Client: The target is a bacterial pterin-binding domain-containing protein: MAGKIKMIIDRIVEVKTNGVTSLVPMTKAKLILIGINPLKYDETTADDPDIIDKLIKYAKESGIEIASK

The starting design is a 94-residue minibinder: DEEYELLLKLLRQMKDNFIKIKKDVKKFLRDGDDDGLDAYKEILDDFFEEFKEFKEEFRDFVKRNPPDPDLADLIYEDMEDIIDMYFDIWRLLN

Co-folded model of the target and the binder:
Amino acid sequence: MAGKIKMIIDRIVEVKTNGVTSLVPMTKAKLILIGINPLKYDETTADDPDIIDKLIKYAKESGIEIASK
Amino acid sequence: DEEYELLLKLLRQMKDNFIKIKKDVKKFLRDGDDDGLDAYKEILDDFFEEFKEFKEEFRDFVKRNPPDPDLADLIYEDMEDIIDMYFDIWRLLN
Repeated sequence: MAGKIKMIIDRIVEVKTNGVTSLVPMTKAKLILIGINPLKYDETTADDPDIIDKLIKYAKESGIEIASK
Repeated sequence: DEEYELLLKLLRQMKDNFIKIKKDVKKFLRDGDDDGLDAYKEILDDFFEEFKEFKEEFRDFVKRNPPDPDLADLIYEDMEDIIDMYFDIWRLLN
């Protein structure tokens, strides 16, 4: 399957910014600091489980619940 | 250094966003738009909390990934500019 990493990143950005576009650069910057470059992932990117696990852990630490399916 | 180049780009986007926010705040003050001012107060509070966390995380990132010193200087300079811009807008709101 593909595209799940981009979907999770988009969900994290949406929840952390609450739709406020001016806060998006800060959220992206914090993802880079944990090793997630948000520009590397699109709808065609394979669903790498190690990256997905990292994103789910990051989201959980930020109080964001990501559905595993 | 790819991560540092991208970080610098994002910090400059933050500065551009604060330029626009300052203009909006001045307009809301002229118009007496208290709802608009309250919305920006909340945005600034959220940004400041996230920025404090970013500063700590960035220091750890630098230890793990030592940067080109010139690039690090640019990033720290932009971070200082951002906090100065934050307080300028905060003063308008308070």

How does it sit?

Consultant: Its first two helices cover a largely helical target patch. Binder L7, L10, M14 and F54 meet a hydrophobic strip of target P25, M26, A29, I32 and L33, while binder E50 and E53 form salt bridges with target K30. All structures and outcomes here are computed, not measured.

Client: The first candidate has L to Y at position 6, E to Q at 50, E to D at 53 and F to Y at 58. Binder L6 touches target I32 and L39, both glutamates target K30, and F58 target L33. Would the complex be more or less stable?

Consultant: About equally stable, as modelled. Binder Y6 adds target P38 while Q50 loses its salt bridges, possibly offsetting changes.

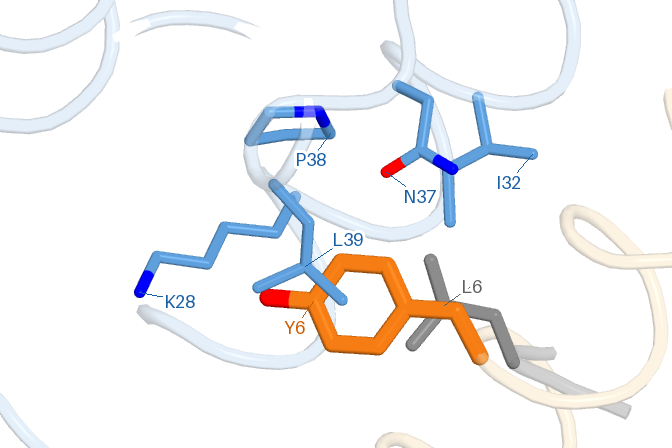
L to Y at position 6 near target I32, P38 and L39, with the old side chain gray, the new orange and the target blue. Each close-up shows one of several predicted models, with close polar atoms joined by dashes; the text goes by what most predictions agree on, which may be fewer bonds.

Client: Take L to A at position 6, E to R at 49, E to Q at 57 and R to K at 64. Binder E49 lacks steady contact, E57 grazes the target, and R64 hydrogen-bonds to target L33's backbone. Should I expect binding to change?

Consultant: It is predicted to stay intact. Binder A6 makes little contact and K64 loses the hydrogen bond, suggesting both original contacts are dispensable.

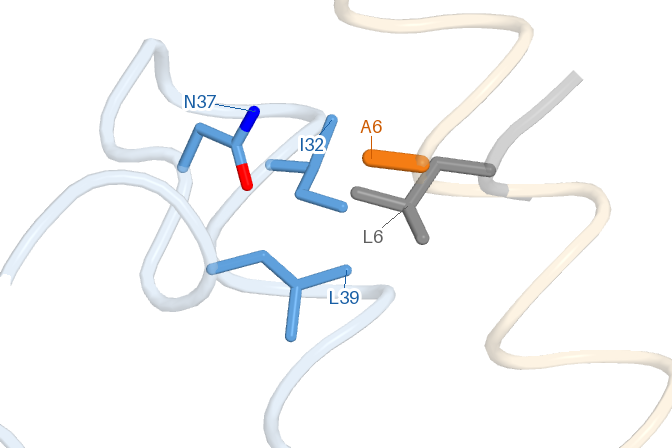
L to A at position 6 near target I32, N37 and L39.

Client: Do L to Y at position 10, M to L at 14 and E to Q at 57 weaken or strengthen association? Binder L10 touches target P25, K28 and A29, and M14 target P25 and M26.

Consultant: Neither, by prediction. Binder Y10 adds target I32, but L14 loses target P25 and L6 loses target L39, perhaps an even trade.

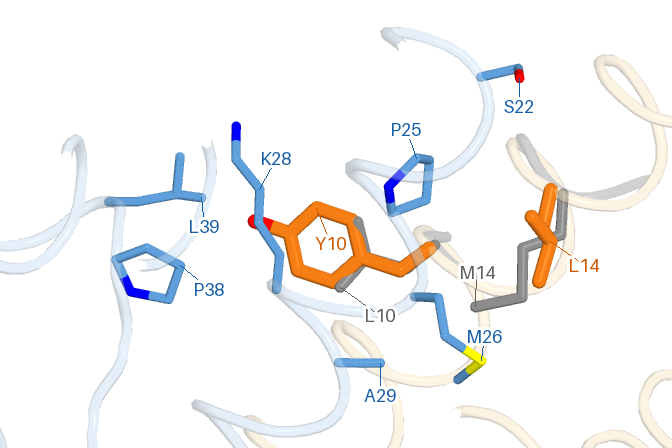
L to Y at position 10 and M to L at 14 near target P25, M26 and A29.

Client: Are L to A at position 6, E to D at 50, F to M at 51 and L to A at 74 tolerated? Binder E50 and F51 touch target M26; L74 lies outside the interface.

Consultant: Yes, with predicted affinity unchanged. Binder M51 keeps target M26, while the shorter D50 loses its salt bridges, which again look dispensable.

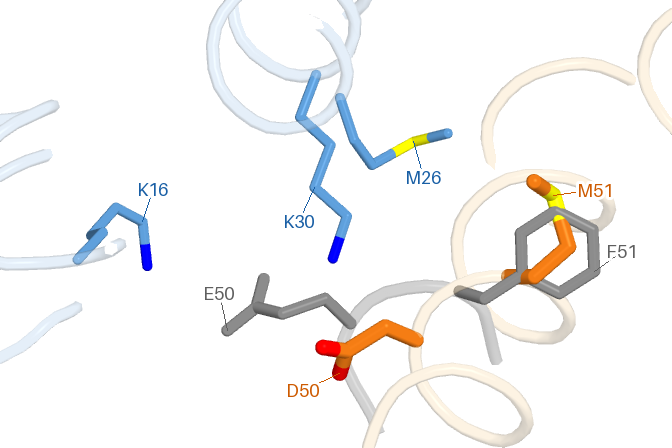
E to D at position 50 and F to M at 51 near target K16, M26 and K30.

Client: Do L to F at position 7, F to W at 51 and R to L at 64 disrupt association? Binder L7 rests against target A29, I32 and L33.

Consultant: Yes, predicted association weakens. Both rings keep the old contacts, while binder L64 loses the hydrogen bond. That loss is tolerated earlier, so bulk may be responsible.

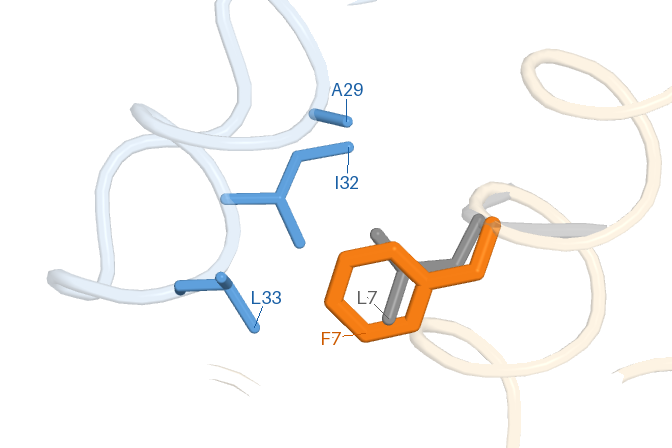
L to F at position 7 near target A29, I32 and L33.

Client: Consider L to F at position 7, Q to F at 13, N to Y at 17 and F to Y at 54. Binder Q13 touches target P25, N17 hydrogen-bonds to target S22, and F54 covers target M26, A29, K30 and L33. More or less stable?

Consultant: Far less stable, by prediction. No reliable pose emerges, so crowding by the larger side chains is only a guess.

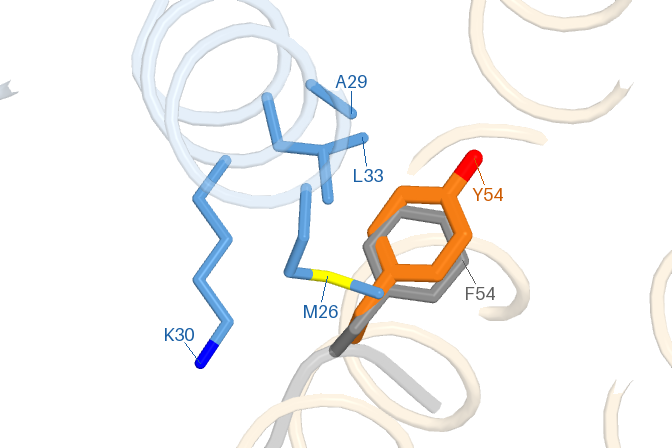
F to Y at position 54 near target M26, A29, K30 and L33.

Client: Would M to L at position 14, K to R at 52, E to M at 57 and E to D at 80 change binding? Only binder M14 has substantial contact, with target P25 and M26.

Consultant: Predicted binding stays intact. Binder M57 settles against target K30 and L33, but binder F47 and E50 lose target M26, possibly cancelling the gain.

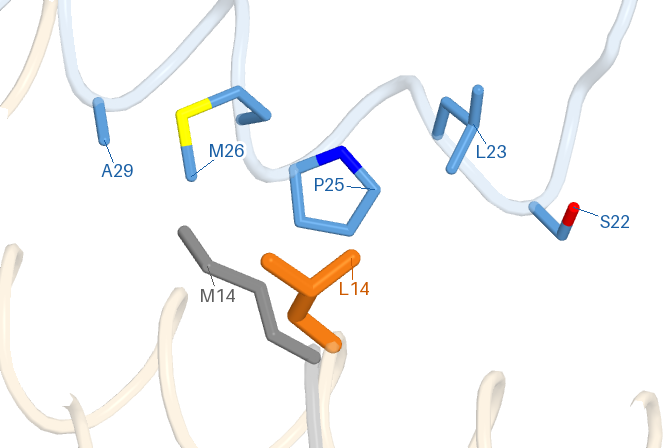
M to L at position 14 near target L23, P25 and M26.

Client: Do L to E at position 6, L to P at 7 and F to T at 47 weaken or strengthen association? Both leucines touch target I32; binder F47 meets target L23 and M26.

Consultant: They greatly weaken predicted association, leaving no trustworthy pose. Proline may distort the first helix, and the other replacements remove hydrophobic surface.

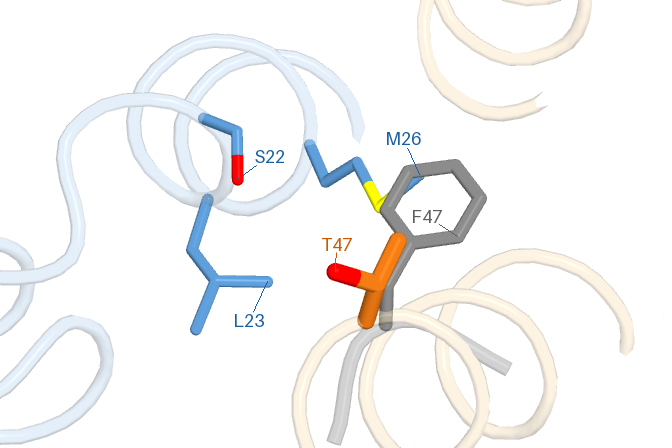
F to T at position 47 near target S22, L23 and M26.

Client: Are L to W at position 7, Q to W at 13, M to I at 14 and E to V at 57 tolerated? The first three positions line the target's hydrophobic strip.

Consultant: No, predicted affinity falls sharply. Placement is uncertain, though tryptophan may be too large for position 7.

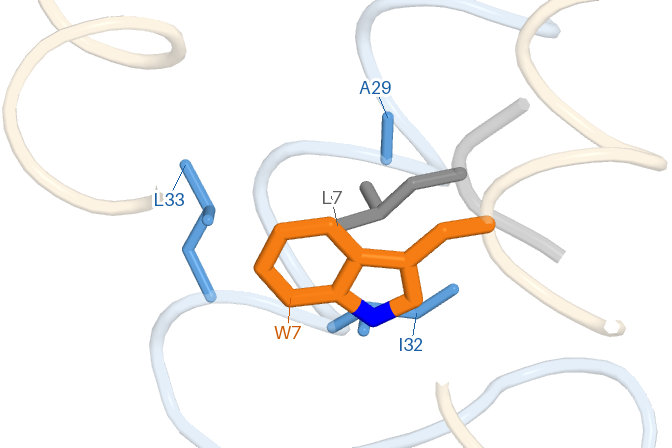
L to W at position 7 near target A29, I32 and L33.

Client: Do L to R at position 6, L to W at 10 and F to Y at 58 disrupt association? The old contacts include target L39, A29 and L33, respectively.

Consultant: Yes, severely in the model, with no dependable pose. Binder Y58 is tolerated earlier, so suspicion falls on R6's charge or W10's bulk.

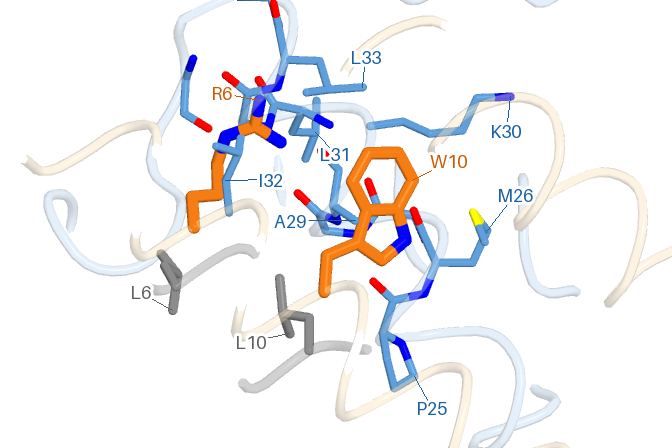
L to W at position 10 and L to R at 6, overlaid on the parent's pose near target K28, A29 and I32.

Client: With E to D at position 53, F to W at 54 and F to Y at 61, is the complex more or less stable? Binder E53 pairs with target K30; both phenylalanines touch target L33.

Consultant: About equally stable, as computed. Binder W54 keeps its packing and hydrogen-bonds to target A29's backbone, perhaps balancing losses that include position 53's salt bridge.

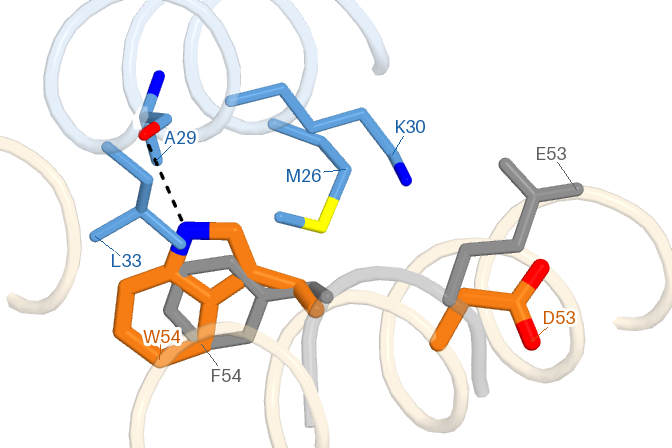
F to W at position 54 and E to D at 53 near target A29 and K30.

Client: Should E to R at position 3, L to Y at 6 and F to H at 54 leave binding intact? Binder E3 and L6 touch target I32; F54 covers the strip.

Consultant: Predicted binding changes greatly for the worse, without a credible pose. Histidine may be too polar for the strip, or arginine may repel target lysines.

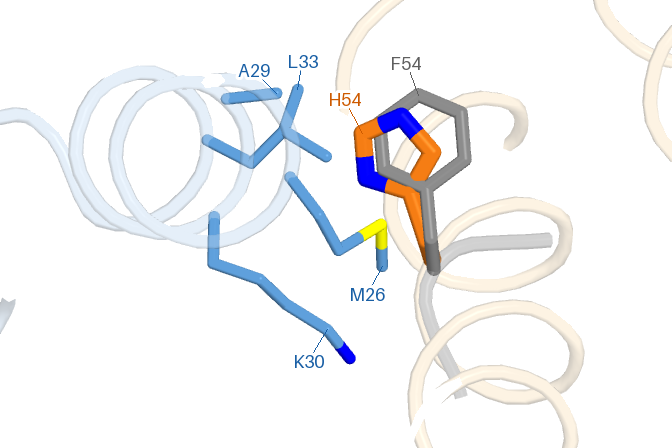
F to H at position 54 near target M26, A29 and L33.

Client: Do L to A at position 6, L to Y at 10, M to L at 14 and F to Y at 87 weaken or strengthen association? Binder L6 touches target I32 and L39, L10 and M14 share target P25, and F87 lacks steady contact.

Consultant: They strengthen predicted association, and this becomes the parent sequence. Binder Y10 now extends to target I32, P38 and L39. Beside binder L6 it misses the last two, so alanine plausibly makes room, though no replacement is isolated.

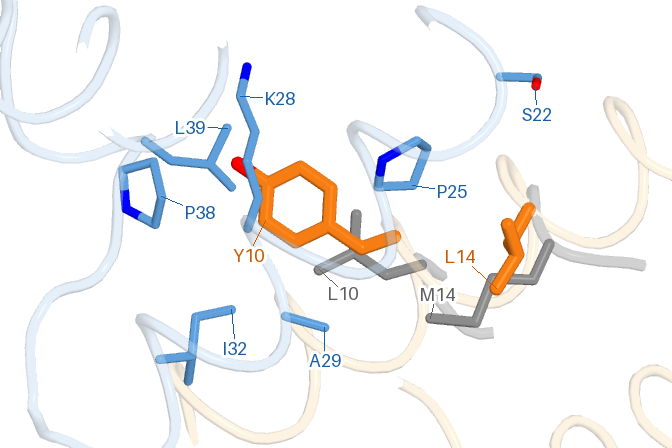
L to Y at position 10 and M to L at 14 near target P25, P38 and L39.

Client: Does this parent tolerate E to Y at position 3, L to K at 7 and E to D at 57? Binder E3 and L7 share target I32; E57 brushes target K30 and L33.

Consultant: No, much predicted affinity is lost, and the pose is unresolved. Lysine probably puts charge against the hydrophobic strip.

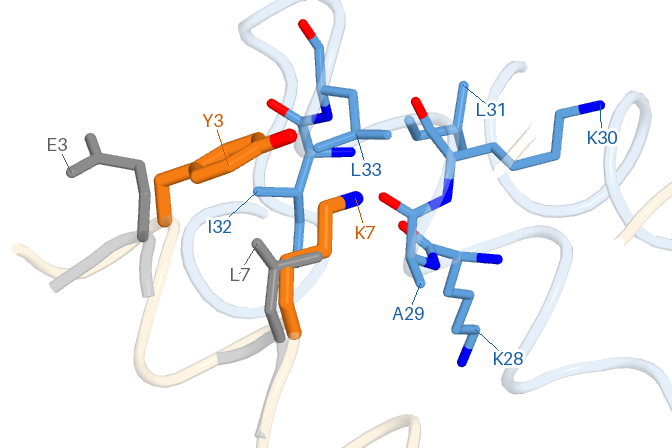
L to K at position 7 and E to Y at 3, overlaid on the parent's pose near target A29, I32 and L33.

Client: Do A to M at position 6, F to W at 58 and R to K at 64 disrupt association? Binder A6 skims the target; F58 and R64 contact target L33.

Consultant: Yes, predicted association suffers badly. Binder M6 takes up target L39 while Y10 loses target P38 and L39, suggesting competition for space. Binder W58 may contribute too.

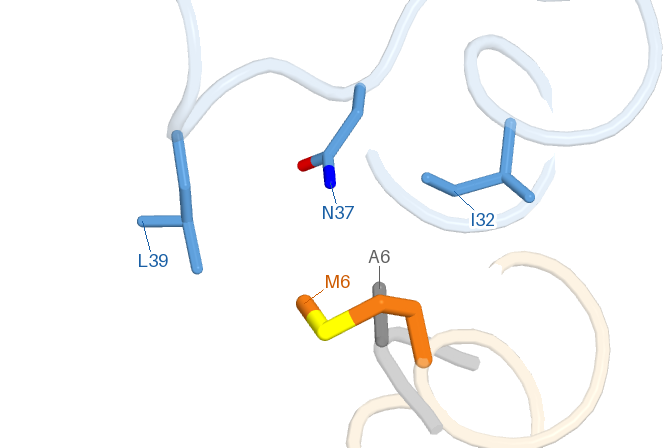
A to M at position 6 near target I32, N37 and L39.

Client: With F to L at position 47, E to Q at 57 and F to Y at 61, is the complex more or less stable? Binder F47 touches target L23 and M26; F61 and, faintly, E57 touch target L33.

Consultant: More stable, by prediction, so these replacements carry forward. Binder L47 meets target S22 and L23, while Q57 and Y61 keep the old contacts. Some contacts disappear elsewhere, leaving the gain unexplained.

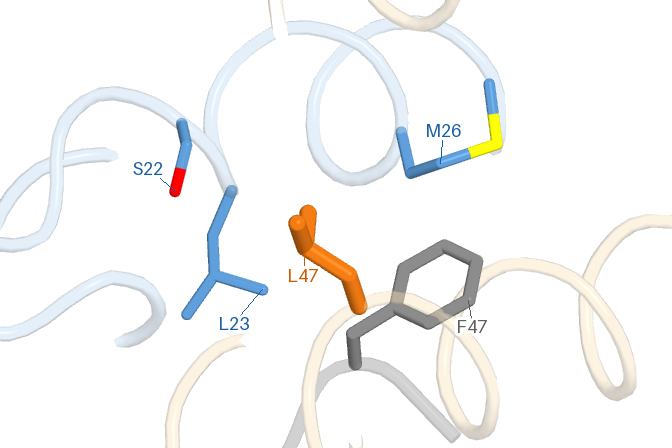
F to L at position 47 near target S22, L23 and M26.

Client: Which design is best overall?

Consultant: That last candidate, predicted to bind far better than the start, carries A6, Y10, L14, L47, Q57, Y61 and Y87: DEEYEALLKYLRQLKDNFIKIKKDVKKFLRDGDDDGLDAYKEILDDLFEEFKEFKEQFRDYVKRNPPDPDLADLIYEDMEDIIDMYYDIWRLLN

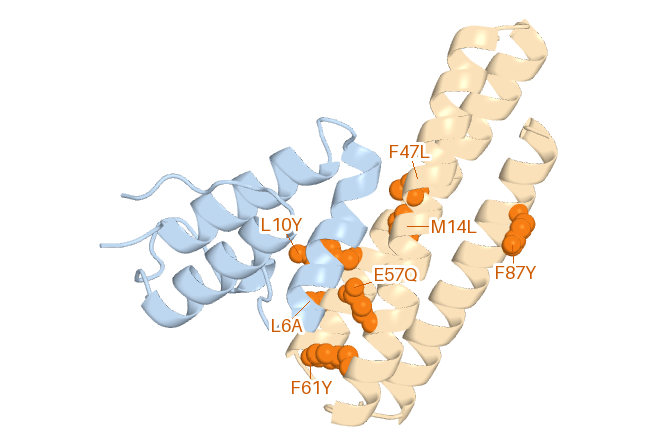
The final complex, with the target pale blue, the binder pale orange and replaced side chains as orange spheres.

Client: What does this target want from a binder?

Consultant: The predictions favor covering its hydrophobic strip with leucine at binder positions 7 and 14, tyrosine at 10 beside a small residue at 6, and phenylalanine or tryptophan at 54. Phenylalanine or tyrosine at 58 and 61 suits target L33, and leucine at 47 suits target L23. Binder N17 retains its hydrogen bond to target S22, and E50 and E53 pair with target K30, although each salt bridge appears expendable.

They disfavor bulky rings, charge or proline at 7, tryptophan at 10, histidine or tyrosine at 54, and refilling position 6 beside Y10. Each warning is tentative, because these replacements always arrive with others.